Engineer: An exposed tryptophan sits on one helix of our target, a PaaI family thioesterase from Nitratireductor sp. The starting binder is a 92-residue minibinder.

Target: MKNSLEGAAFKIPDTPMRRWLQFDATEQPDVFRMTFDDRHIGNPFIRALHGGVVGSMVEMSAEMLVRSLAQPGQSVELVSSAIDYIRVTKDVDLFARPALVRQGRRLVFAEVWCWQDSEELPVARGNCTIRIF

Starting binder: SYLTERLAVGILLDALFNHYEKAGDEENEEKVDALFDRKEDSDEEPEAWRDRILEKISKDTLARVIKDILANRELPPDVQSYLERLLAKAES

Predicted starting complex, target first:
Amino acid sequence: MKNSLEGAAFKIPDTPMRRWLQFDATEQPDVFRMTFDDRHIGNPFIRALHGGVVGSMVEMSAEMLVRSLAQPGQSVELVSSAIDYIRVTKDVDLFARPALVRQGRRLVFAEVWCWQDSEELPVARGNCTIRIF
Amino acid sequence: SYLTERLAVGILLDALFNHYEKAGDEENEEKVDALFDRKEDSDEEPEAWRDRILEKISKDTLARVIKDILANRELPPDVQSYLERLLAKAES
């Protein structure tokens, strides 16, 4: 798995959603970062990220893991996701680490942990099912 | 403001892109890419932008993809409601 993410930086698609999230790789090959911007705020009173922003971070991070497992010429498709919101988020950067739970021939099951201040104090956890085709 | 719409449409266009890529349908894949590109430059009212999707994407495909999203993905209620309204327009 770690070797698969070794090349992940060249595989981040340049999509409007990726740019809007400000989603990027970090120096750690299995960690992704959303650079915070005010546009990500869903609750302006407490300045918490919109749940859909956190969900998109989970889903995109899982997709990057699965793209790193795919062979050249294959595509990936998010089939399903489920997200647990653990802690109220803040108006700062968001980090995510996807991990392989199970890999079948065409389906990959990934888990994603998200944090802001510390990985030991996660703000969200998600499970994604992704198809390779 | 535009946050709900941006998230919902982003999710939808990504799913449409994958749908057409899986089918090998380059023509419709390019239509979806063009819809992605326009969001960055657009001062369009939300309703006009939504009408552009309905105009350029087959209503049958749009309804199928939206139903798949709603059945399989956990979404915030406001994003879900937006997609449900768009589904209703595609089926009308």

Analyst: That tryptophan is target W20. All structures here, and all judgments about binding, come from computation rather than experiment.

Engineer: What does E74F do? This binder loop glutamate lies against target A82 and hydrogen-bonds to the backbone of S81 and I83.

Analyst: Predicted binding is about the same, so the starting design stays. The ring reaches target I83 and Y85, perhaps trading the lost hydrogen bonds for nonpolar contact.

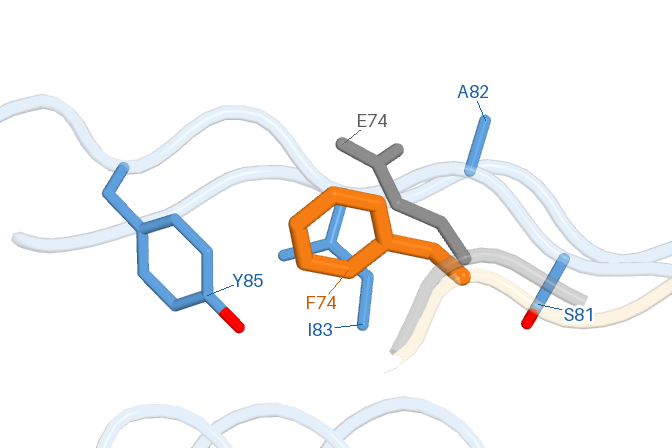
E74F is shown with the old side chain in gray, the new one in orange, and target S81, A82, I83 and Y85 in blue. Here and below, any dashes link polar atoms that lie close in one sampled model; the text goes by what most predictions agree on, which may be fewer bonds.

Engineer: And G10V? That glycine, in the binder's first helix, only grazes target M17.

Analyst: Predicted binding is much stronger, making this the best design so far. Valine rests on target M17 and W20, probably filling space that glycine leaves empty. Binder D14 also gains hydrogen bonds to target T15 and the M17 backbone, though binder L3 loses its hold on W20 and H50.

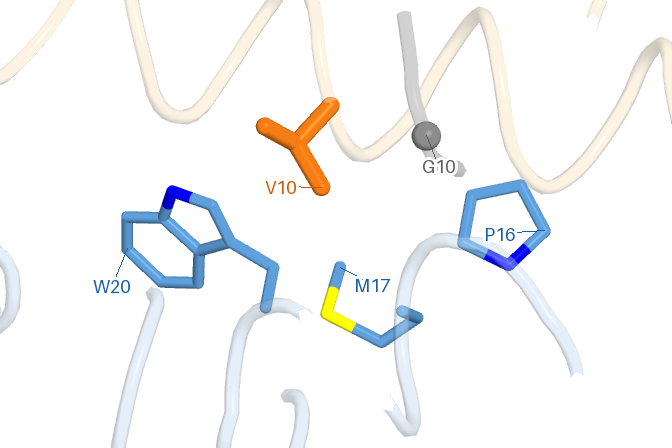
G10V is shown with target P16, M17 and W20.

Engineer: What about L3I, near the start of that helix? The leucine now just brushes target I41.

Analyst: It is expected to help, and is carried forward. Isoleucine meets target W20, G42 and H50, although binder L7 slips off V53. Branching closer to the backbone may suit this spot.

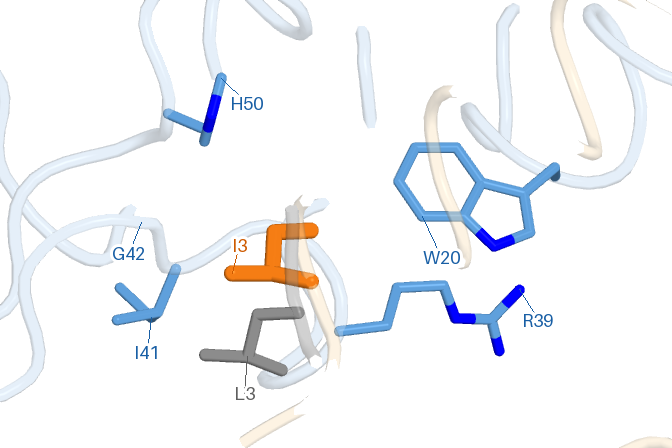
L3I is shown with target W20, R39, I41, G42 and H50.

Engineer: Suppose we combine A48D, S58D and R73Y. The first two positions have no lasting target contact, while loop residue R73 touches target L78 and forms a salt bridge with E59.

Analyst: This variant is predicted to bind far worse and is dropped. Tyrosine keeps L78 but cannot make the salt bridge, and binder I3 loses W20 and H50. The missing charge pair is a plausible cause, but the aspartates, still clear of the target, could contribute.

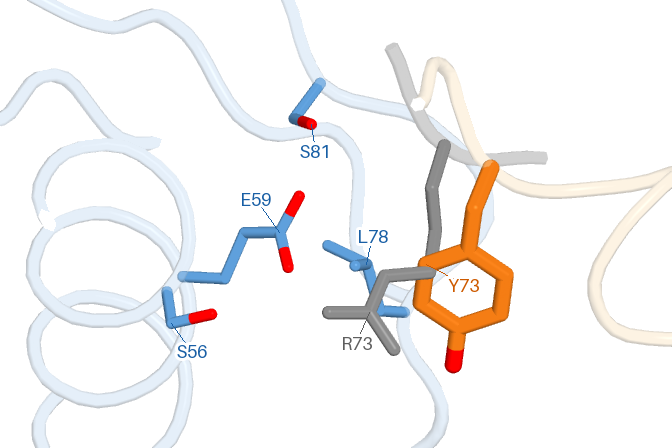
R73Y is shown with target S56, E59, L78 and S81.

Engineer: How about D14T, F17Q and F36Y? Binder D14 hydrogen-bonds to target T15 and the M17 backbone, F17 covers T15 and P16, and F36, in the second helix, touches P16, R19 and W20.

Analyst: The calculation shows no real preference, so none is kept. Threonine retains the bond to M17, tyrosine adds one to the W20 backbone, and glutamine only skims the target. Gains and losses may cancel.

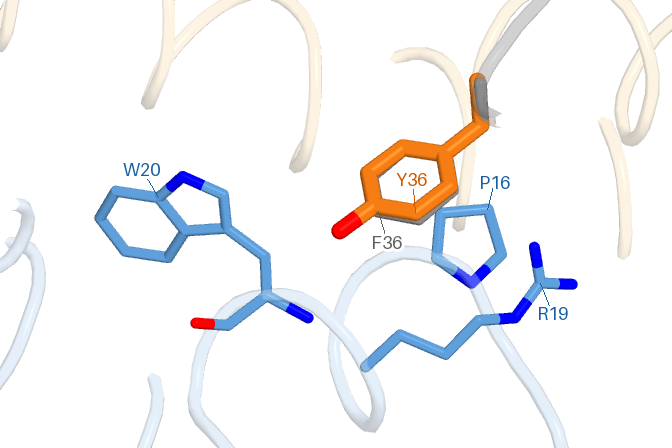
F36Y is shown with target P16, R19 and W20.

Engineer: Then take D14T and F36Y with K39M, whose second-helix lysine has no steady partner on the target.

Analyst: The predicted effect is positive, and all three join the best design so far. Threonine and tyrosine again bond to the target backbone at M17 and W20, and binder R6 settles against W20. Methionine finds no lasting contact, so the contacts don't explain its role, and no single mutation earns the credit.

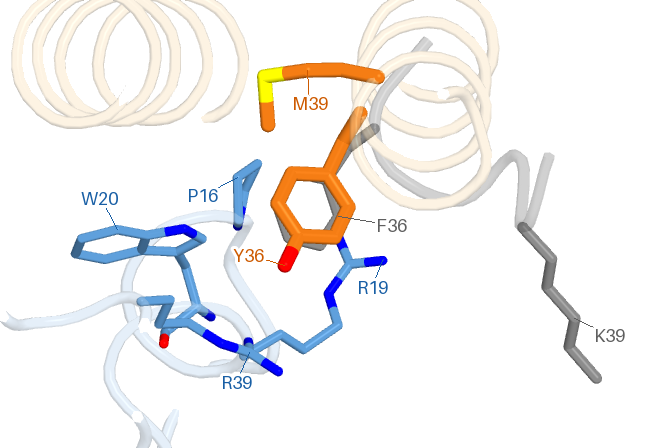
F36Y and K39M are shown with target P16, R19, W20 and R39.

Engineer: What does F17Q do alone, replacing the ring over target T15 and P16?

Analyst: Predicted binding hardly moves, and phenylalanine stays. Glutamine keeps both contacts and bonds to the backbone of target D14, while binder K22 loses target E77 and F133. A ring seems optional here.

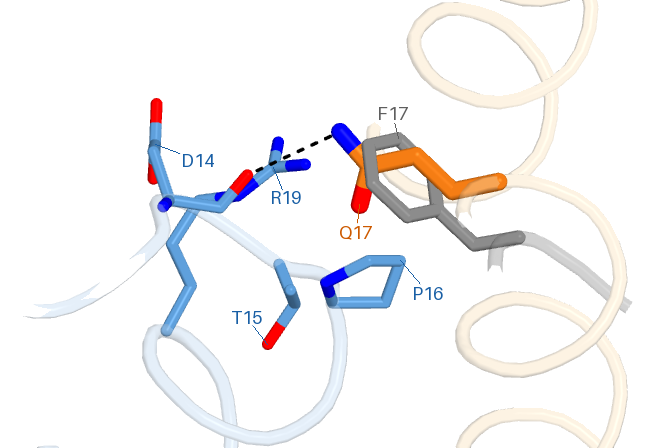
F17Q is shown with target D14, T15, P16 and R19.

Engineer: And R6M, where the arginine leans on target W20?

Analyst: The predicted effect is neutral, so arginine remains. Methionine leans on W20 too, suggesting that a long side chain matters more here than a positive charge.

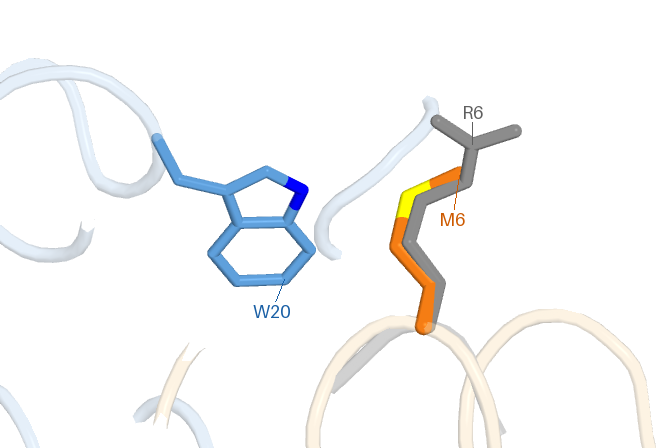
R6M is shown with target W20.

Engineer: What about I11L? This first-helix isoleucine barely reaches target M17 and S56.

Analyst: It is expected neither to help nor to hurt, and is left out. Leucine sits more firmly on M17, which apparently adds little.

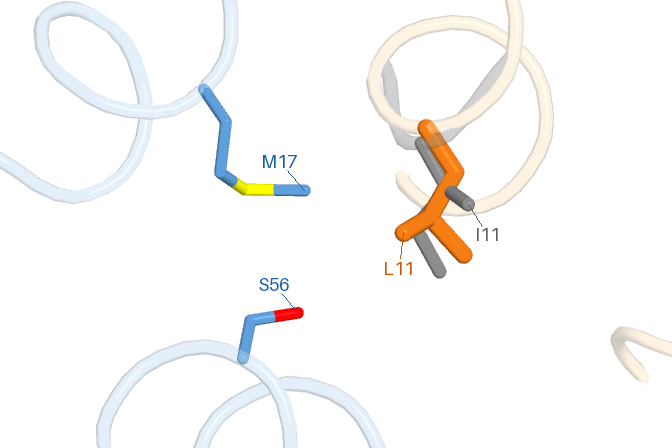
I11L is shown with target M17 and S56.

Engineer: Consider L13Y, K22R and K56S. In the first helix, L13 touches target P16, and K22 touches F133 and pairs with E77. Binder K56 has no steady target contact.

Analyst: This variant is predicted to bind better and becomes the best design so far. Tyrosine keeps P16, arginine keeps F133 without the salt bridge, and serine stays off the interface. Binder N72 and E74 gain hydrogen bonds with target L78 and S81. Better seating along that strand may explain the gain, though which mutation causes it is unclear.

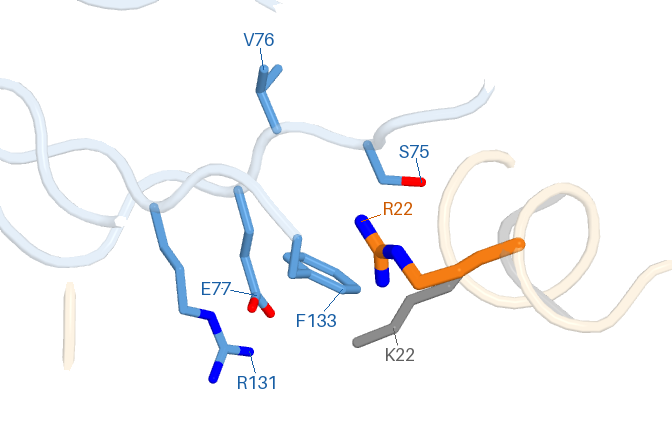
K22R is shown with target S75, V76, E77, R131 and F133.

Engineer: What happens with L7D, V10E and N72L? L7 contacts target W20, H50 and G52, and V10 contacts M17 and W20. N72, in the fourth helix, touches V79 and bonds to the backbone of L78 and S81.

Analyst: They are strongly disfavored by the calculation and discarded. No reliable binding arrangement emerges. Burying carboxylates against a largely nonpolar patch is probably costly, and leucine cannot form side-chain hydrogen bonds, but these effects can't be separated.

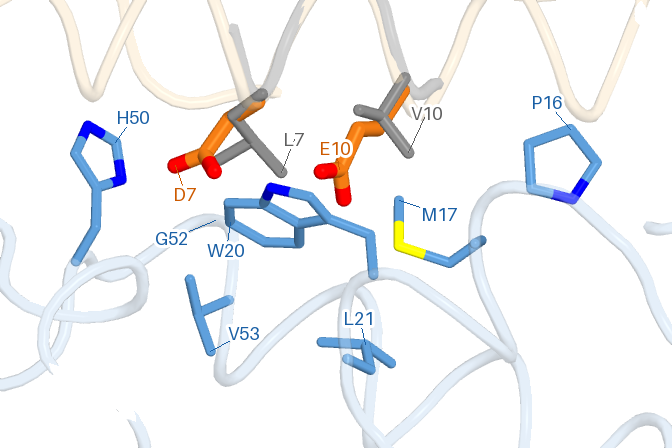
L7D and V10E, overlaid on the earlier design's pose, are shown with target P16, M17, W20, L21, H50, G52 and V53.

Engineer: And T14R alone? The threonine sits against target T15 and M17, bonding to the M17 backbone.

Analyst: Predicted binding is much weaker, so threonine stays. Arginine forms salt bridges with target E59 and E63, but the binder shifts. The backbone bond goes, along with the one from binder Y36, and binder I3 and R6 lose contacts. Aspartate and threonine both fit here, so arginine is probably too long to preserve the seating.

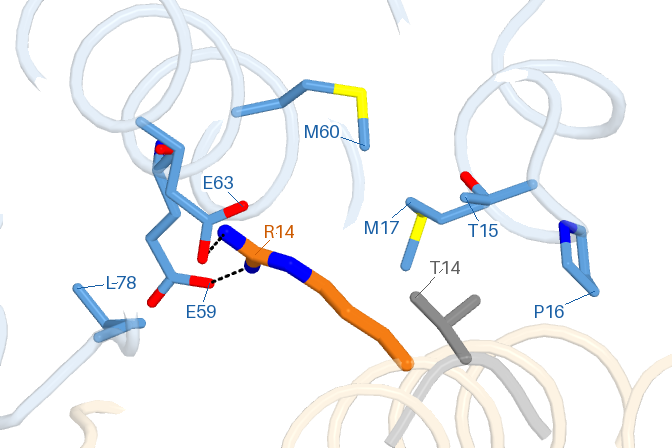
T14R is shown with target T15, P16, M17, E59, M60, E63 and L78.

Engineer: How do R6D, L7M and Y36W fare? All three current residues touch target W20. L7 also meets H50 and G52, while Y36 meets P16 and R19 and bonds to the W20 backbone.

Analyst: They are expected to hurt badly and aren't kept. The binder has no trustworthy modelled placement. Aspartate is short and charged, methionine changes the shape, and tryptophan adds bulk without the hydroxyl, so any of them might spoil the fit around W20.

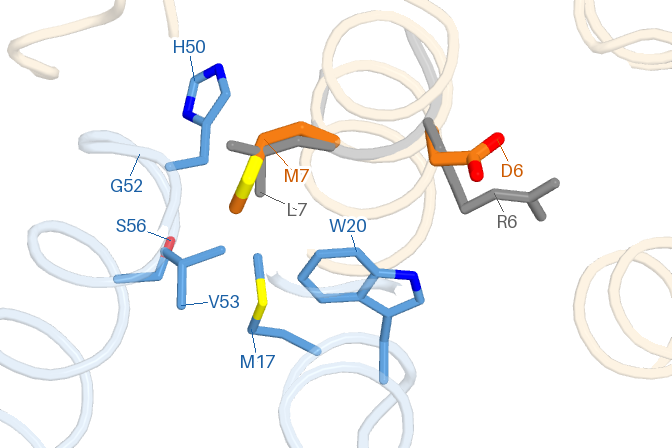
L7M and R6D are shown with target M17, W20, H50, G52, V53 and S56.

Engineer: What of I11V, R22F and E74I? I11 lightly touches target M17 and S56, R22 rests on F133, and E74 lies on A82 with hydrogen bonds to S81 and I83.

Analyst: The predicted effect is strongly negative, and the variant is set aside. Valine grazes M17, phenylalanine touches S75 and F133, and isoleucine retains only A82. Binder N72 loses its bonds to the strand, and D78 its bond to target H50. That loosening may be responsible, without singling out one mutation.

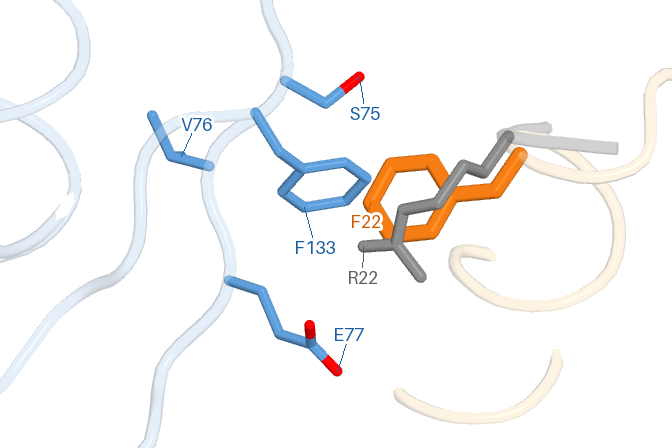
R22F is shown with target S75, V76, E77 and F133.

Engineer: Suppose we make I3E, Y36E and D78E. I3 contacts target W20, G42 and H50, Y36 covers P16, R19 and W20, and D78, in the fifth helix, hydrogen-bonds to H50.

Analyst: That variant is predicted to bind much worse, so it is dropped. E3 only brushes target R39 and I41, and E78 has no steady partner. E36 keeps P16 and gains a salt bridge with R19 but leaves W20. The charge pair probably cannot repay the lost packing around W20 and H50.

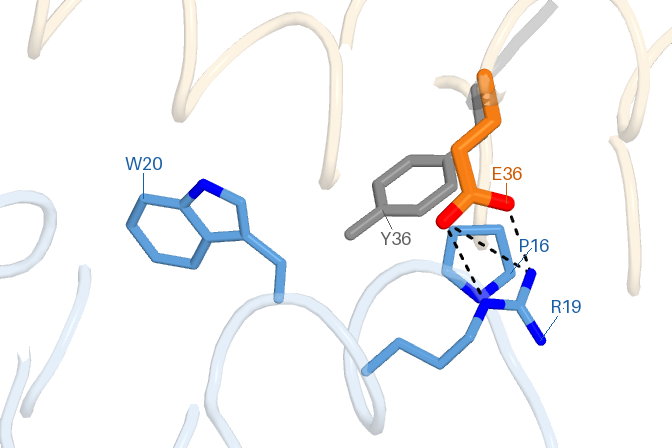
Y36E is shown with target P16, R19 and W20.

Engineer: What does E74F do in the present design, where the glutamate still lies along target S81, A82 and I83?

Analyst: Again predicted binding is essentially unchanged, and glutamate stays. The ring meets target I83 and Y85, and its backbone bonds to E59 and S81, while binder N72 loses its backbone pairing with S81. It looks like another even trade.

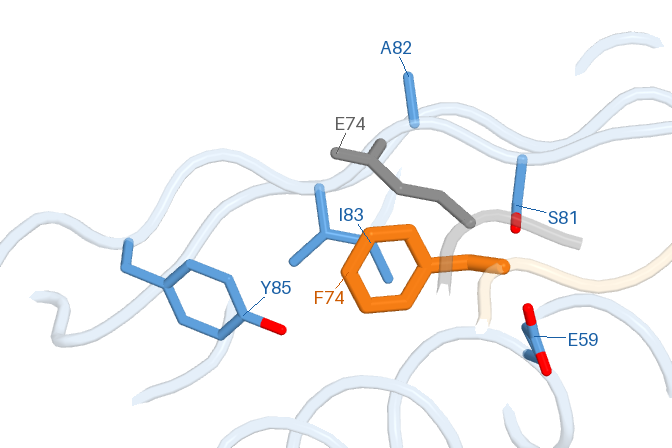
E74F is shown with target E59, S81, A82, I83 and Y85.

Engineer: Which design comes out best overall?

Analyst: The one carrying L3I, G10V, L13Y, D14T, K22R, F36Y, K39M and K56S. Its predicted binding is far stronger than the starting design's, and its interface is modelled with confidence.

Final binder: SYITERLAVVILYTALFNHYERAGDEENEEKVDALYDRMEDSDEEPEAWRDRILESISKDTLARVIKDILANRELPPDVQSYLERLLAKAES

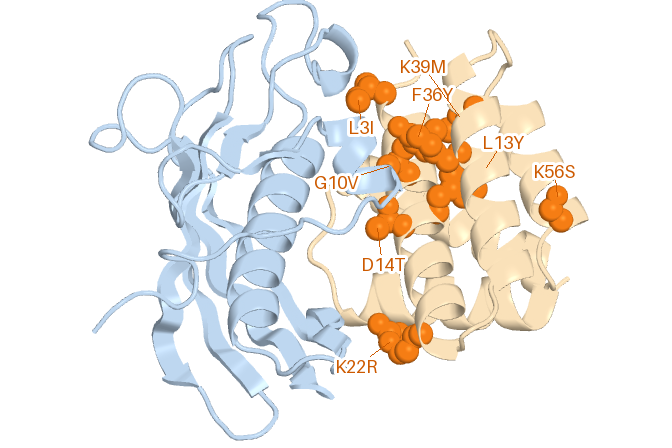
The final complex is shown with the target in pale blue, the binder in pale orange, and side chains that differ from the start as orange spheres.

Engineer: So what does this target want from a binder?

Analyst: The predictions favor nonpolar packing around target M17, W20 and H50, supplied by binder I3, L7 and V10, with valine at 10 the clearest single gain. They favor a compact hydrogen-bonding side chain at binder position 14 and an aromatic at 36, beside target P16, R19 and W20. Binder N72 and E74 follow the target strand from L78 to I83, R73 pairs with target E59, and D78 bonds to H50.

Binder positions 6, 11, 17 and 74 tolerate some substitutions. The calculations argue against arginine at 14 and, from combined mutations only, against acidic residues around W20 or losing the strand's hydrogen bonds. A new salt bridge is not expected to compensate for a disturbed fit.